# Antibody Fv mutants against a bacterial CHY-type domain

An arginine in a helix near the C-terminus stood out in the site on this target, a bacterial CHY-type domain-containing protein. Both the heavy chain (HC) and light chain (LC) of the starting Fv reached it. All structures and binding effects described here were computed, and none were measured.

Target: MEKIWGKVVDDEGRCSHYHQENDIVALKCSGCEKYFSCYECHDELENHQFMATEKEDFPVLCGHCKTKLNFNDYSQGYCINCKAVFNPNCHRHWKIYFKS

Starting Fv: VH: EVQLVQSGAEVKKPGESLKISCKGSGYNFASHWIGWVRQMPGKGLEWMGDIHAFYGIIYYSEKFKVQVTISADKSISTAYLQWSSLKASDTAMYYCAREDKDTGVVLGYWGQGTLVTVSS VL: DIVMTQTPLSLSVTPGQPASISCRSSQSLLQSGENSILHWYLQKPGQSPQLLIYEISKRFEGVPDRFSGSGSGTDFTLKISRVEAEDVGVYYCMQDGPDSSTFGQGTKVEIK

Folding the sequences together gives this model.
Amino acid sequence: MEKIWGKVVDDEGRCSHYHQENDIVALKCSGCEKYFSCYECHDELENHQFMATEKEDFPVLCGHCKTKLNFNDYSQGYCINCKAVFNPNCHRHWKIYFKS
Amino acid sequence: EVQLVQSGAEVKKPGESLKISCKGSGYNFASHWIGWVRQMPGKGLEWMGDIHAFYGIIYYSEKFKVQVTISADKSISTAYLQWSSLKASDTAMYYCAREDKDTGVVLGYWGQGTLVTVSS
Amino acid sequence: DIVMTQTPLSLSVTPGQPASISCRSSQSLLQSGENSILHWYLQKPGQSPQLLIYEISKRFEGVPDRFSGSGSGTDFTLKISRVEAEDVGVYYCMQDGPDSSTFGQGTKVEIK
Repeated sequence: MEKIWGKVVDDEGRCSHYHQENDIVALKCSGCEKYFSCYECHDELENHQFMATEKEDFPVLCGHCKTKLNFNDYSQGYCINCKAVFNPNCHRHWKIYFKS
Repeated sequence: EVQLVQSGAEVKKPGESLKISCKGSGYNFASHWIGWVRQMPGKGLEWMGDIHAFYGIIYYSEKFKVQVTISADKSISTAYLQWSSLKASDTAMYYCAREDKDTGVVLGYWGQGTLVTVSS
Repeated sequence: DIVMTQTPLSLSVTPGQPASISCRSSQSLLQSGENSILHWYLQKPGQSPQLLIYEISKRFEGVPDRFSGSGSGTDFTLKISRVEAEDVGVYYCMQDGPDSSTFGQGTKVEIK
């Protein structure tokens, strides 16, 4: 099982910074090669800025079913495997998480 | 206590430069988006752009992209809006607003505004 | 750019009566290629704007339940079930996209 790193409050990736029902996405830092519940969690635990991951290198982990997703599948707004809905409000952060 | 305090009112002439500020306190400034909004006298709100201070990511409205510069200095928890050469049409109220993390809304909590008057 | 069009631009309401403000986007907010979200703001006379409704229908903390939002696609509505004196001001819808935001022109609500 892939571990979700951060100040997590459950097993689905909700954390002290983002814990709405649909805050169930973890993001891979290409510098650490670990999935974090958010960039703030990464920046509090690590000594470097969150490093974006290539869109095709499975930057996203579904917190509900632990399926790894590429950006195109993630951007559908739900997990292609378990159909859990993702929070749409993280759009401004896409430049932090995903290489263009 | 969370506060956004904007710099004081400005009276300027066309062609002059100007840099106005928005200082945040009571929260981790660098980790929040700060947006800028213009309101011309008697007119509505216009989004100008926003910045994430820690990552240095900036979005601009296409209308304002070549007219202003948005910047931040995270060491003093301050965001800036800057003109190299003011025009009379820049006369307006300018608001900053910060991200509300509970809702994810970028323009969630607003400063008091800075009135900029540009007249010949 | 997505254009947000509000109607009416001005509304005069007897205290205790309902009010309804429409906001229409030039493109579907779900079909613009990168999902956009709709918020409502209130600017009371002499004050900074304040967040009222986020994500179409969610009331921001402290917002009375007489305010409600609804809509989808291109058509969105803010309703005030019973207008009070403190509700006077200009109401703005705003689309919040991945790299830009756009306000409507505003709707001025007055008490008559």

Numbering runs sequentially along each chain, and residues without an HC or LC label belong to the target. The arginine, R92, initially formed salt bridges with HC D50 and LC D96, hydrogen-bonded to LC S101 and lay against HC W33 and HC Y59.

## HC T103Y and LC D99Q

The mutant with HC T103Y and LC D99Q ranked level with the start. In CDR-H3, the tyrosine replaced a backbone hydrogen bond to N89 with broader packing and hydrogen bonds to D23 and N87, while LC Q99 made no lasting contact. The pose shifted and the salt bridges from HC K101 to E40 and LC D96 to R92 broke, perhaps cancelling the gains.

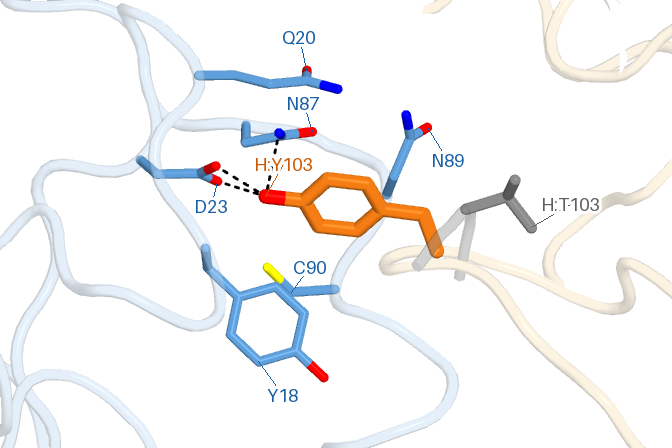
HC T103Y (old side chain gray, new orange) is shown with target Y18, Q20, D23, N87 and N89 (blue), the old binder overlaid on the new pose. Here and below, any dashes link polar atoms that lie close in one sampled model; only those that persist from model to model count as bonds in the text.

## HC Y59W and LC P98S

Pairing HC Y59W with LC P98S left predicted binding about the same. The CDR-H2 tryptophan covered R92 and K95 as tyrosine had, adding a hydrogen bond to the R92 backbone. In CDR-L3, serine took over proline's contact with H91.

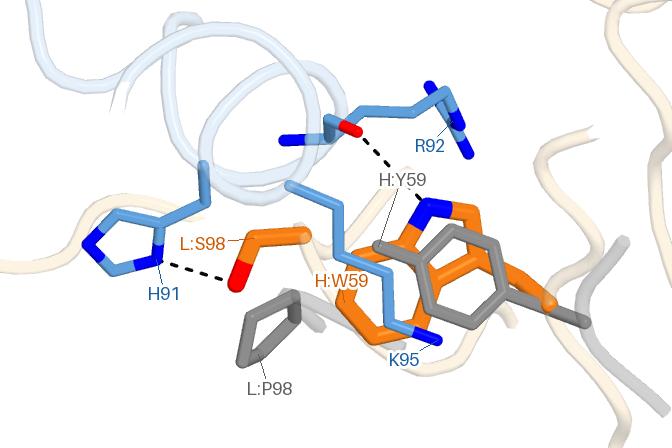
HC Y59W and LC P98S are shown with target H91, R92 and K95.

## HC Y59R

HC Y59R had a neutral predicted effect. Arginine only grazed R92 and K95, where the ring had packed. R92 lost its salt bridges to HC D50 and LC D96 but paired with HC E99, which may have compensated.

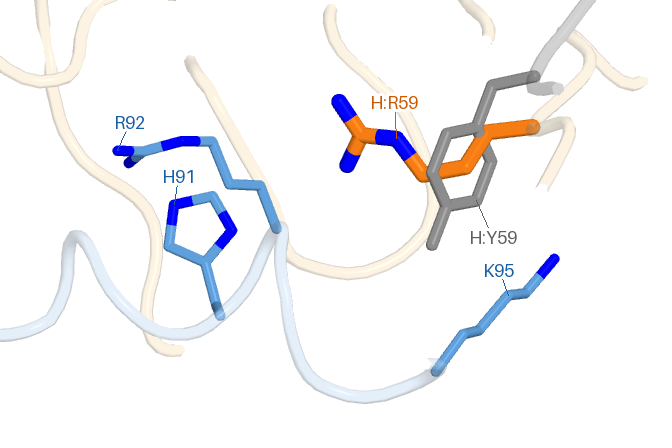
HC Y59R is shown with target H91, R92 and K95.

## HC D102N and LC P98E

With HC D102N and LC P98E, the ranking hardly moved, and the start remained the running best. Asparagine kept the CDR-H3 backbone hydrogen bond to Q20, an interaction that needs no side-chain charge. LC E98 lay against W94, whereas proline had met H91.

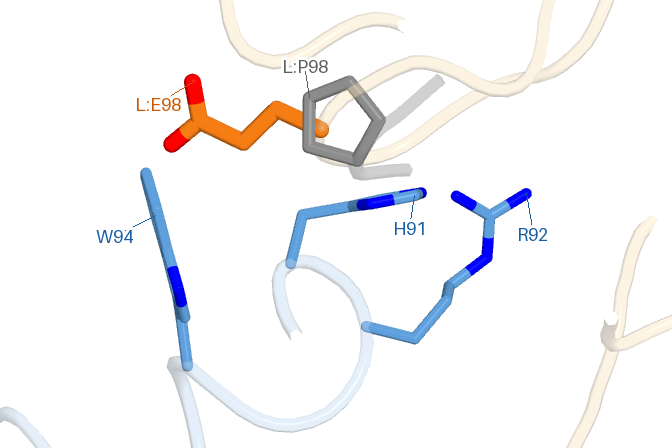
LC P98E is shown with target H91, R92 and W94.

## HC W33N

HC W33N was predicted to bind more tightly and became the running best. The CDR-H1 tryptophan had packed against R92 and H93, whereas asparagine kept only the hydrogen bond to H93. Meanwhile, HC E99 gained a hydrogen bond to H93, HC V106 met R92 and LC N35 met W94. Removing the bulky ring plausibly let other loops settle closer.

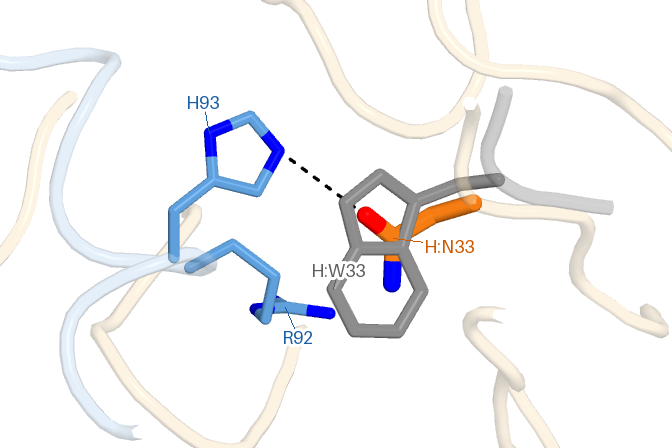
HC W33N is shown with target R92 and H93.

## LC S101V

LC S101V ranked lower than the running best. The CDR-L3 serine had hydrogen-bonded to R92, but valine has no hydroxyl and scarcely reached it. Bonds from HC N33 and HC E99 to H93 also disappeared, suggesting that this small polar residue supported a wider network.

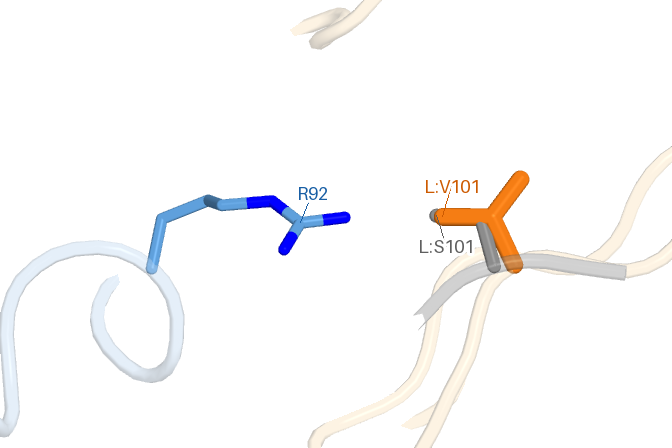
LC S101V is shown with target R92.

## HC F54G and LC G33L

Together, HC F54G and LC G33L outperformed the running best in silico, and both were carried forward. In CDR-L1, where glycine had only brushed S75, leucine packed against Y74, S75, G77, P88 and W94, and its backbone bonded to S75 and H91. HC G54 gave up packing against Q49 but kept the backbone hydrogen bond. The added nonpolar surface on the LC is a plausible cause, although neither mutation was tested alone.

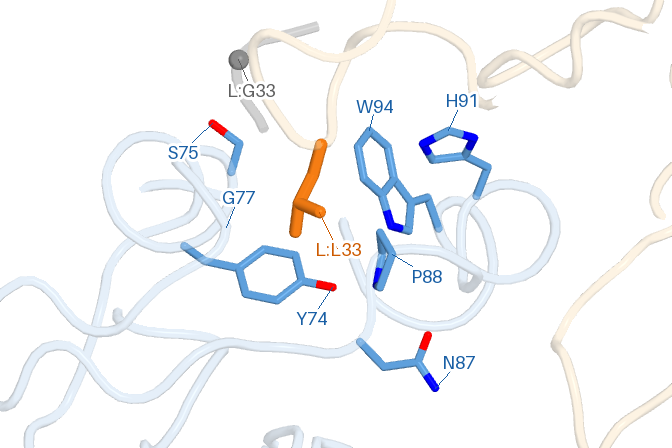
LC G33L is shown with target Y74, S75, G77, P88, H91 and W94, the old binder overlaid on the new pose.

## HC E99Y, HC V106D and LC G97L

The predicted effect of HC E99Y, HC V106D and LC G97L was positive, making this mutant the running best. In CDR-H3, tyrosine exchanged glutamate's bond to H93 for packing and a hydrogen bond with R92, while HC D106 gave up valine's contact there. LC L97 kept a backbone bond to H91 but lost that to R92. An aromatic ring suits arginine's flat, charged group, but the credit could not be divided among the mutations.

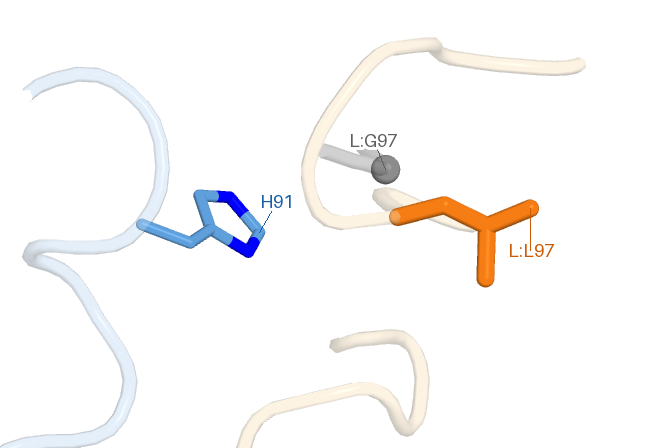
LC G97L is shown with target H91.

## HC K101R, HC D102V and LC I37V

The mutant carrying HC K101R, HC D102V and LC I37V was predicted to bind far more weakly. HC R101 preserved lysine's contact with Y18 and salt bridge to E40. In the running best, HC D102 hydrogen-bonded to N87 and the H19 backbone, but valine retained only the packing against Y18. The shorter LC V37 no longer reached P88. Either loss could have contributed.

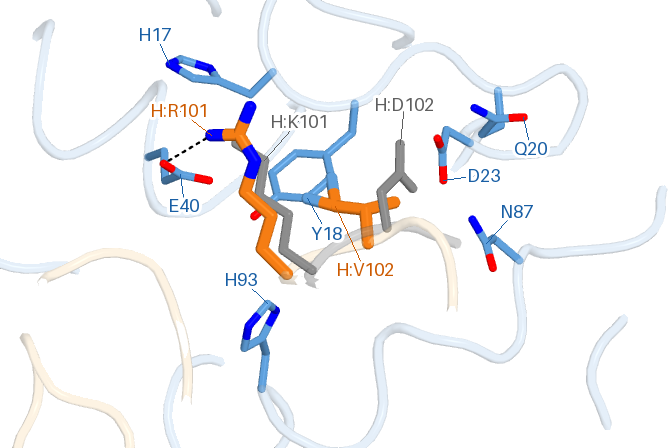
HC D102V and HC K101R are shown with target H17, Y18, Q20, D23, E40 and N87.

## HC N33L, HC D102G and LC Q31E

Combining HC N33L, HC D102G and LC Q31E gave a mutant that ranked far lower. HC L33 still lay against R92, and LC E31 stayed at the fringe of Q76. HC G102 lost the bonds to H19 and N87, and glycine may also have loosened CDR-H3. That was the clearest local change, though it was not isolated.

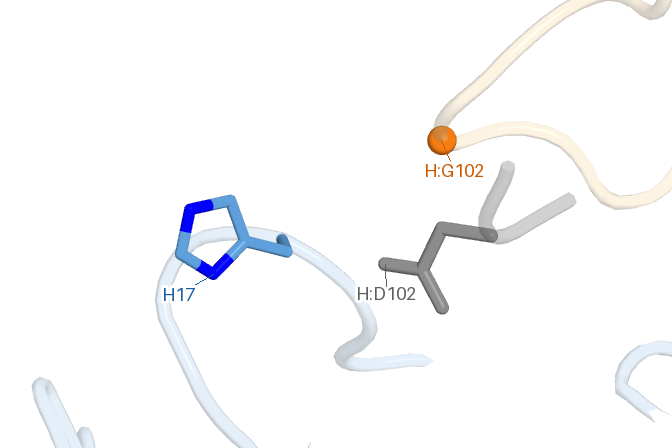
HC D102G is shown with target H17, the old binder overlaid on the new pose.

## HC Y59R, HC K101H and LC L33Y

HC Y59R, HC K101H and LC L33Y together had a strongly negative predicted effect. In a shifted pose, HC H101 left Y18 and the E40 salt bridge for R92 and H93. HC R59 kept K95 but lost R92, while LC Y33 extended from P88 to H91 and W94. HC Y59R had been neutral in the starting design, so suspicion fell more on the lost lysine charge or the larger LC ring.

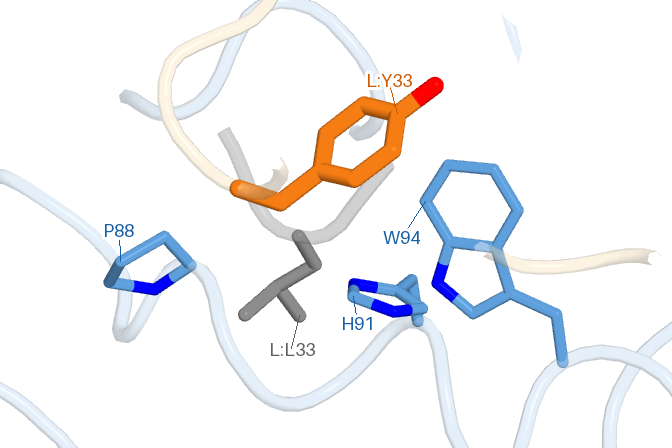
LC L33Y is shown with target P88, H91 and W94, the old binder overlaid on the new pose.

## HC N33F and HC Y99E

The HC N33F and HC Y99E mutant underperformed in silico. Phenylalanine touched H93 as well as R92, while glutamate returned to H93 at the cost of tyrosine's packing and hydrogen bond with R92. This resembled the starting arrangement and fit a preference for a ring at HC 99 over one at HC 33.

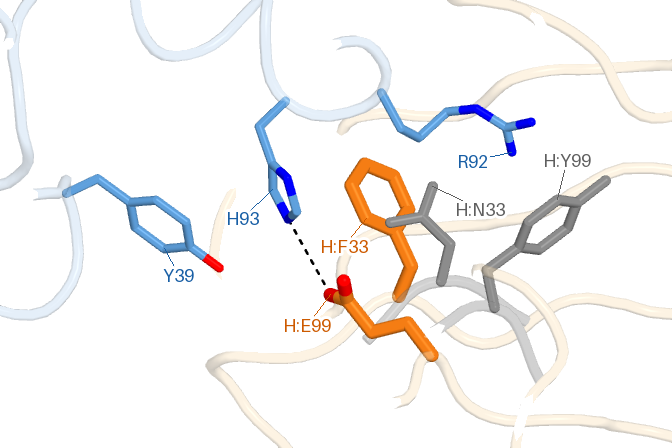
HC N33F and HC Y99E are shown with target Y39, R92 and H93.

## HC Y55W, HC I57K and LC S101E

With HC Y55W, HC I57K and LC S101E, the Fv was predicted to bind far worse. No reliable pose emerged, so only the old contacts offered clues. HC Y55 had packed against Y39, Q49 and I96 and bonded to D43 and the F50 backbone, a fit that tryptophan might not reproduce. HC I57 had rested against I96 and K95, which could repel a lysine. Glutamate may have been too long to replace LC S101 beside R92.

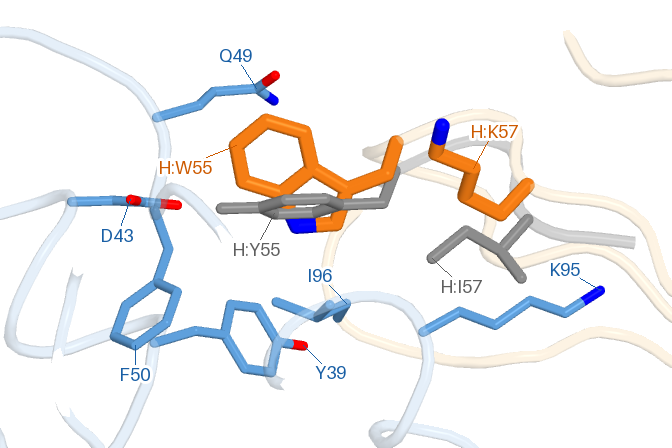
HC Y55W and HC I57K are shown with target Y39, D43, Q49, F50, K95 and I96, the mutant overlaid on the earlier design's pose.

## HC D102L

On its own, HC D102L ranked far lower than the running best. Leucine touched H17 but lost aspartate's packing against Y18 and its bonds to H19 and N87, and HC T103 slipped off Q20. Those interactions apparently outweighed any repulsion between the aspartate and nearby D23. This supported a role for HC 102 in the earlier valine and glycine results.

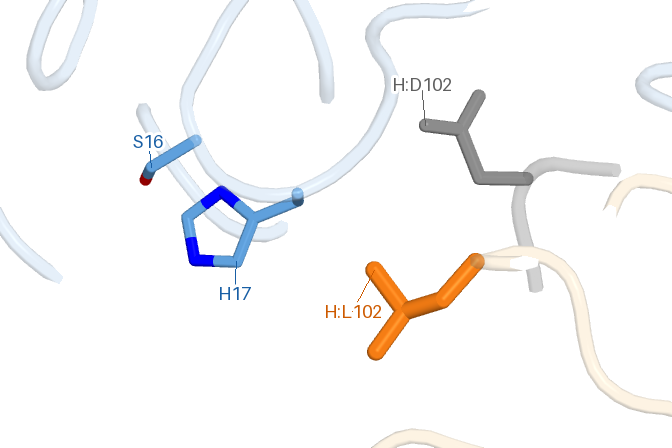
HC D102L is shown with target S16 and H17, the old binder overlaid on the new pose.

## LC P98L

LC P98L made no appreciable difference in silico and was not kept. Leucine only skimmed H91 and W94, where proline had packed, and LC L97 lost its backbone bond to H91, while HC D102 gained contact with Q20. As with serine and glutamate, the position appeared tolerant.

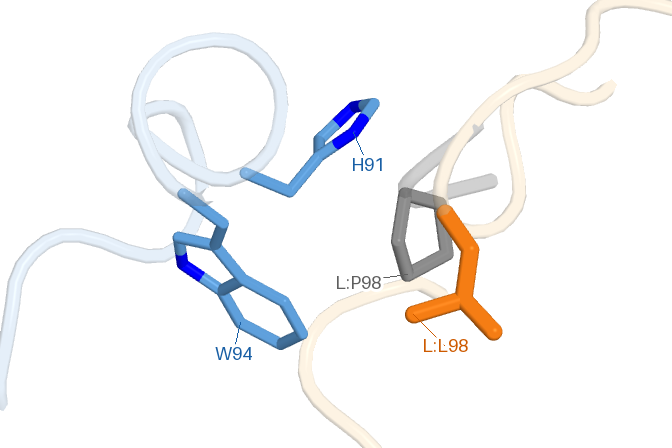
LC P98L is shown with target H91 and W94.

## The resulting Fv

The overall best carried HC W33N, HC F54G, HC E99Y, HC V106D, LC G33L and LC G97L. It ranked far higher than the start, and its interface was predicted with confidence.

Final Fv: VH: EVQLVQSGAEVKKPGESLKISCKGSGYNFASHNIGWVRQMPGKGLEWMGDIHAGYGIIYYSEKFKVQVTISADKSISTAYLQWSSLKASDTAMYYCARYDKDTGVDLGYWGQGTLVTVSS VL: DIVMTQTPLSLSVTPGQPASISCRSSQSLLQSLENSILHWYLQKPGQSPQLLIYEISKRFEGVPDRFSGSGSGTDFTLKISRVEAEDVGVYYCMQDLPDSSTFGQGTKVEIK

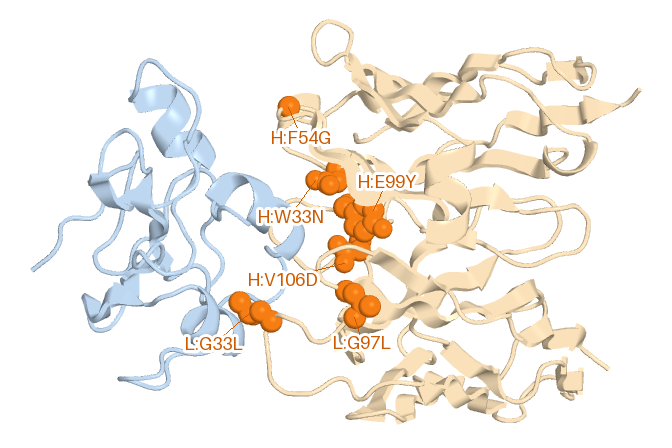
The whole final complex is shown with the target pale blue, the binder pale orange and side chains that differ from the start as orange spheres.

## What the predictions favored

The predictions favored surrounding R92 with acids at HC 50 and LC 96, a small hydroxyl at LC 101 and a tyrosine at HC 99, although that tyrosine was never tested alone. At HC 33, compact, polar asparagine was preferred to tryptophan.

Elsewhere in CDR-H3, the best model used lysine at HC 101 to pair with E40 and aspartate at HC 102 to bond to H19 and N87. Asparagine was tolerated at HC 102 in an earlier background, so hydrogen bonding may matter more there than charge. In CDR-H2, HC H52 met Y39, HC Y55 combined aromatic packing with a bond to D43, and HC I57 covered K95 and I96. Aliphatic side chains at LC 33 and LC 37 covered P88, while HC 59 and LC 98 appeared more forgiving.

The clearest things to avoid were leucine at HC 102 and valine at LC 101, each a nonpolar group replacing a hydrogen-bonding one. Combinations that put valine or glycine at HC 102, removed the charge at HC 101, or altered HC Y55, HC I57 and LC S101 together were also strongly disfavored.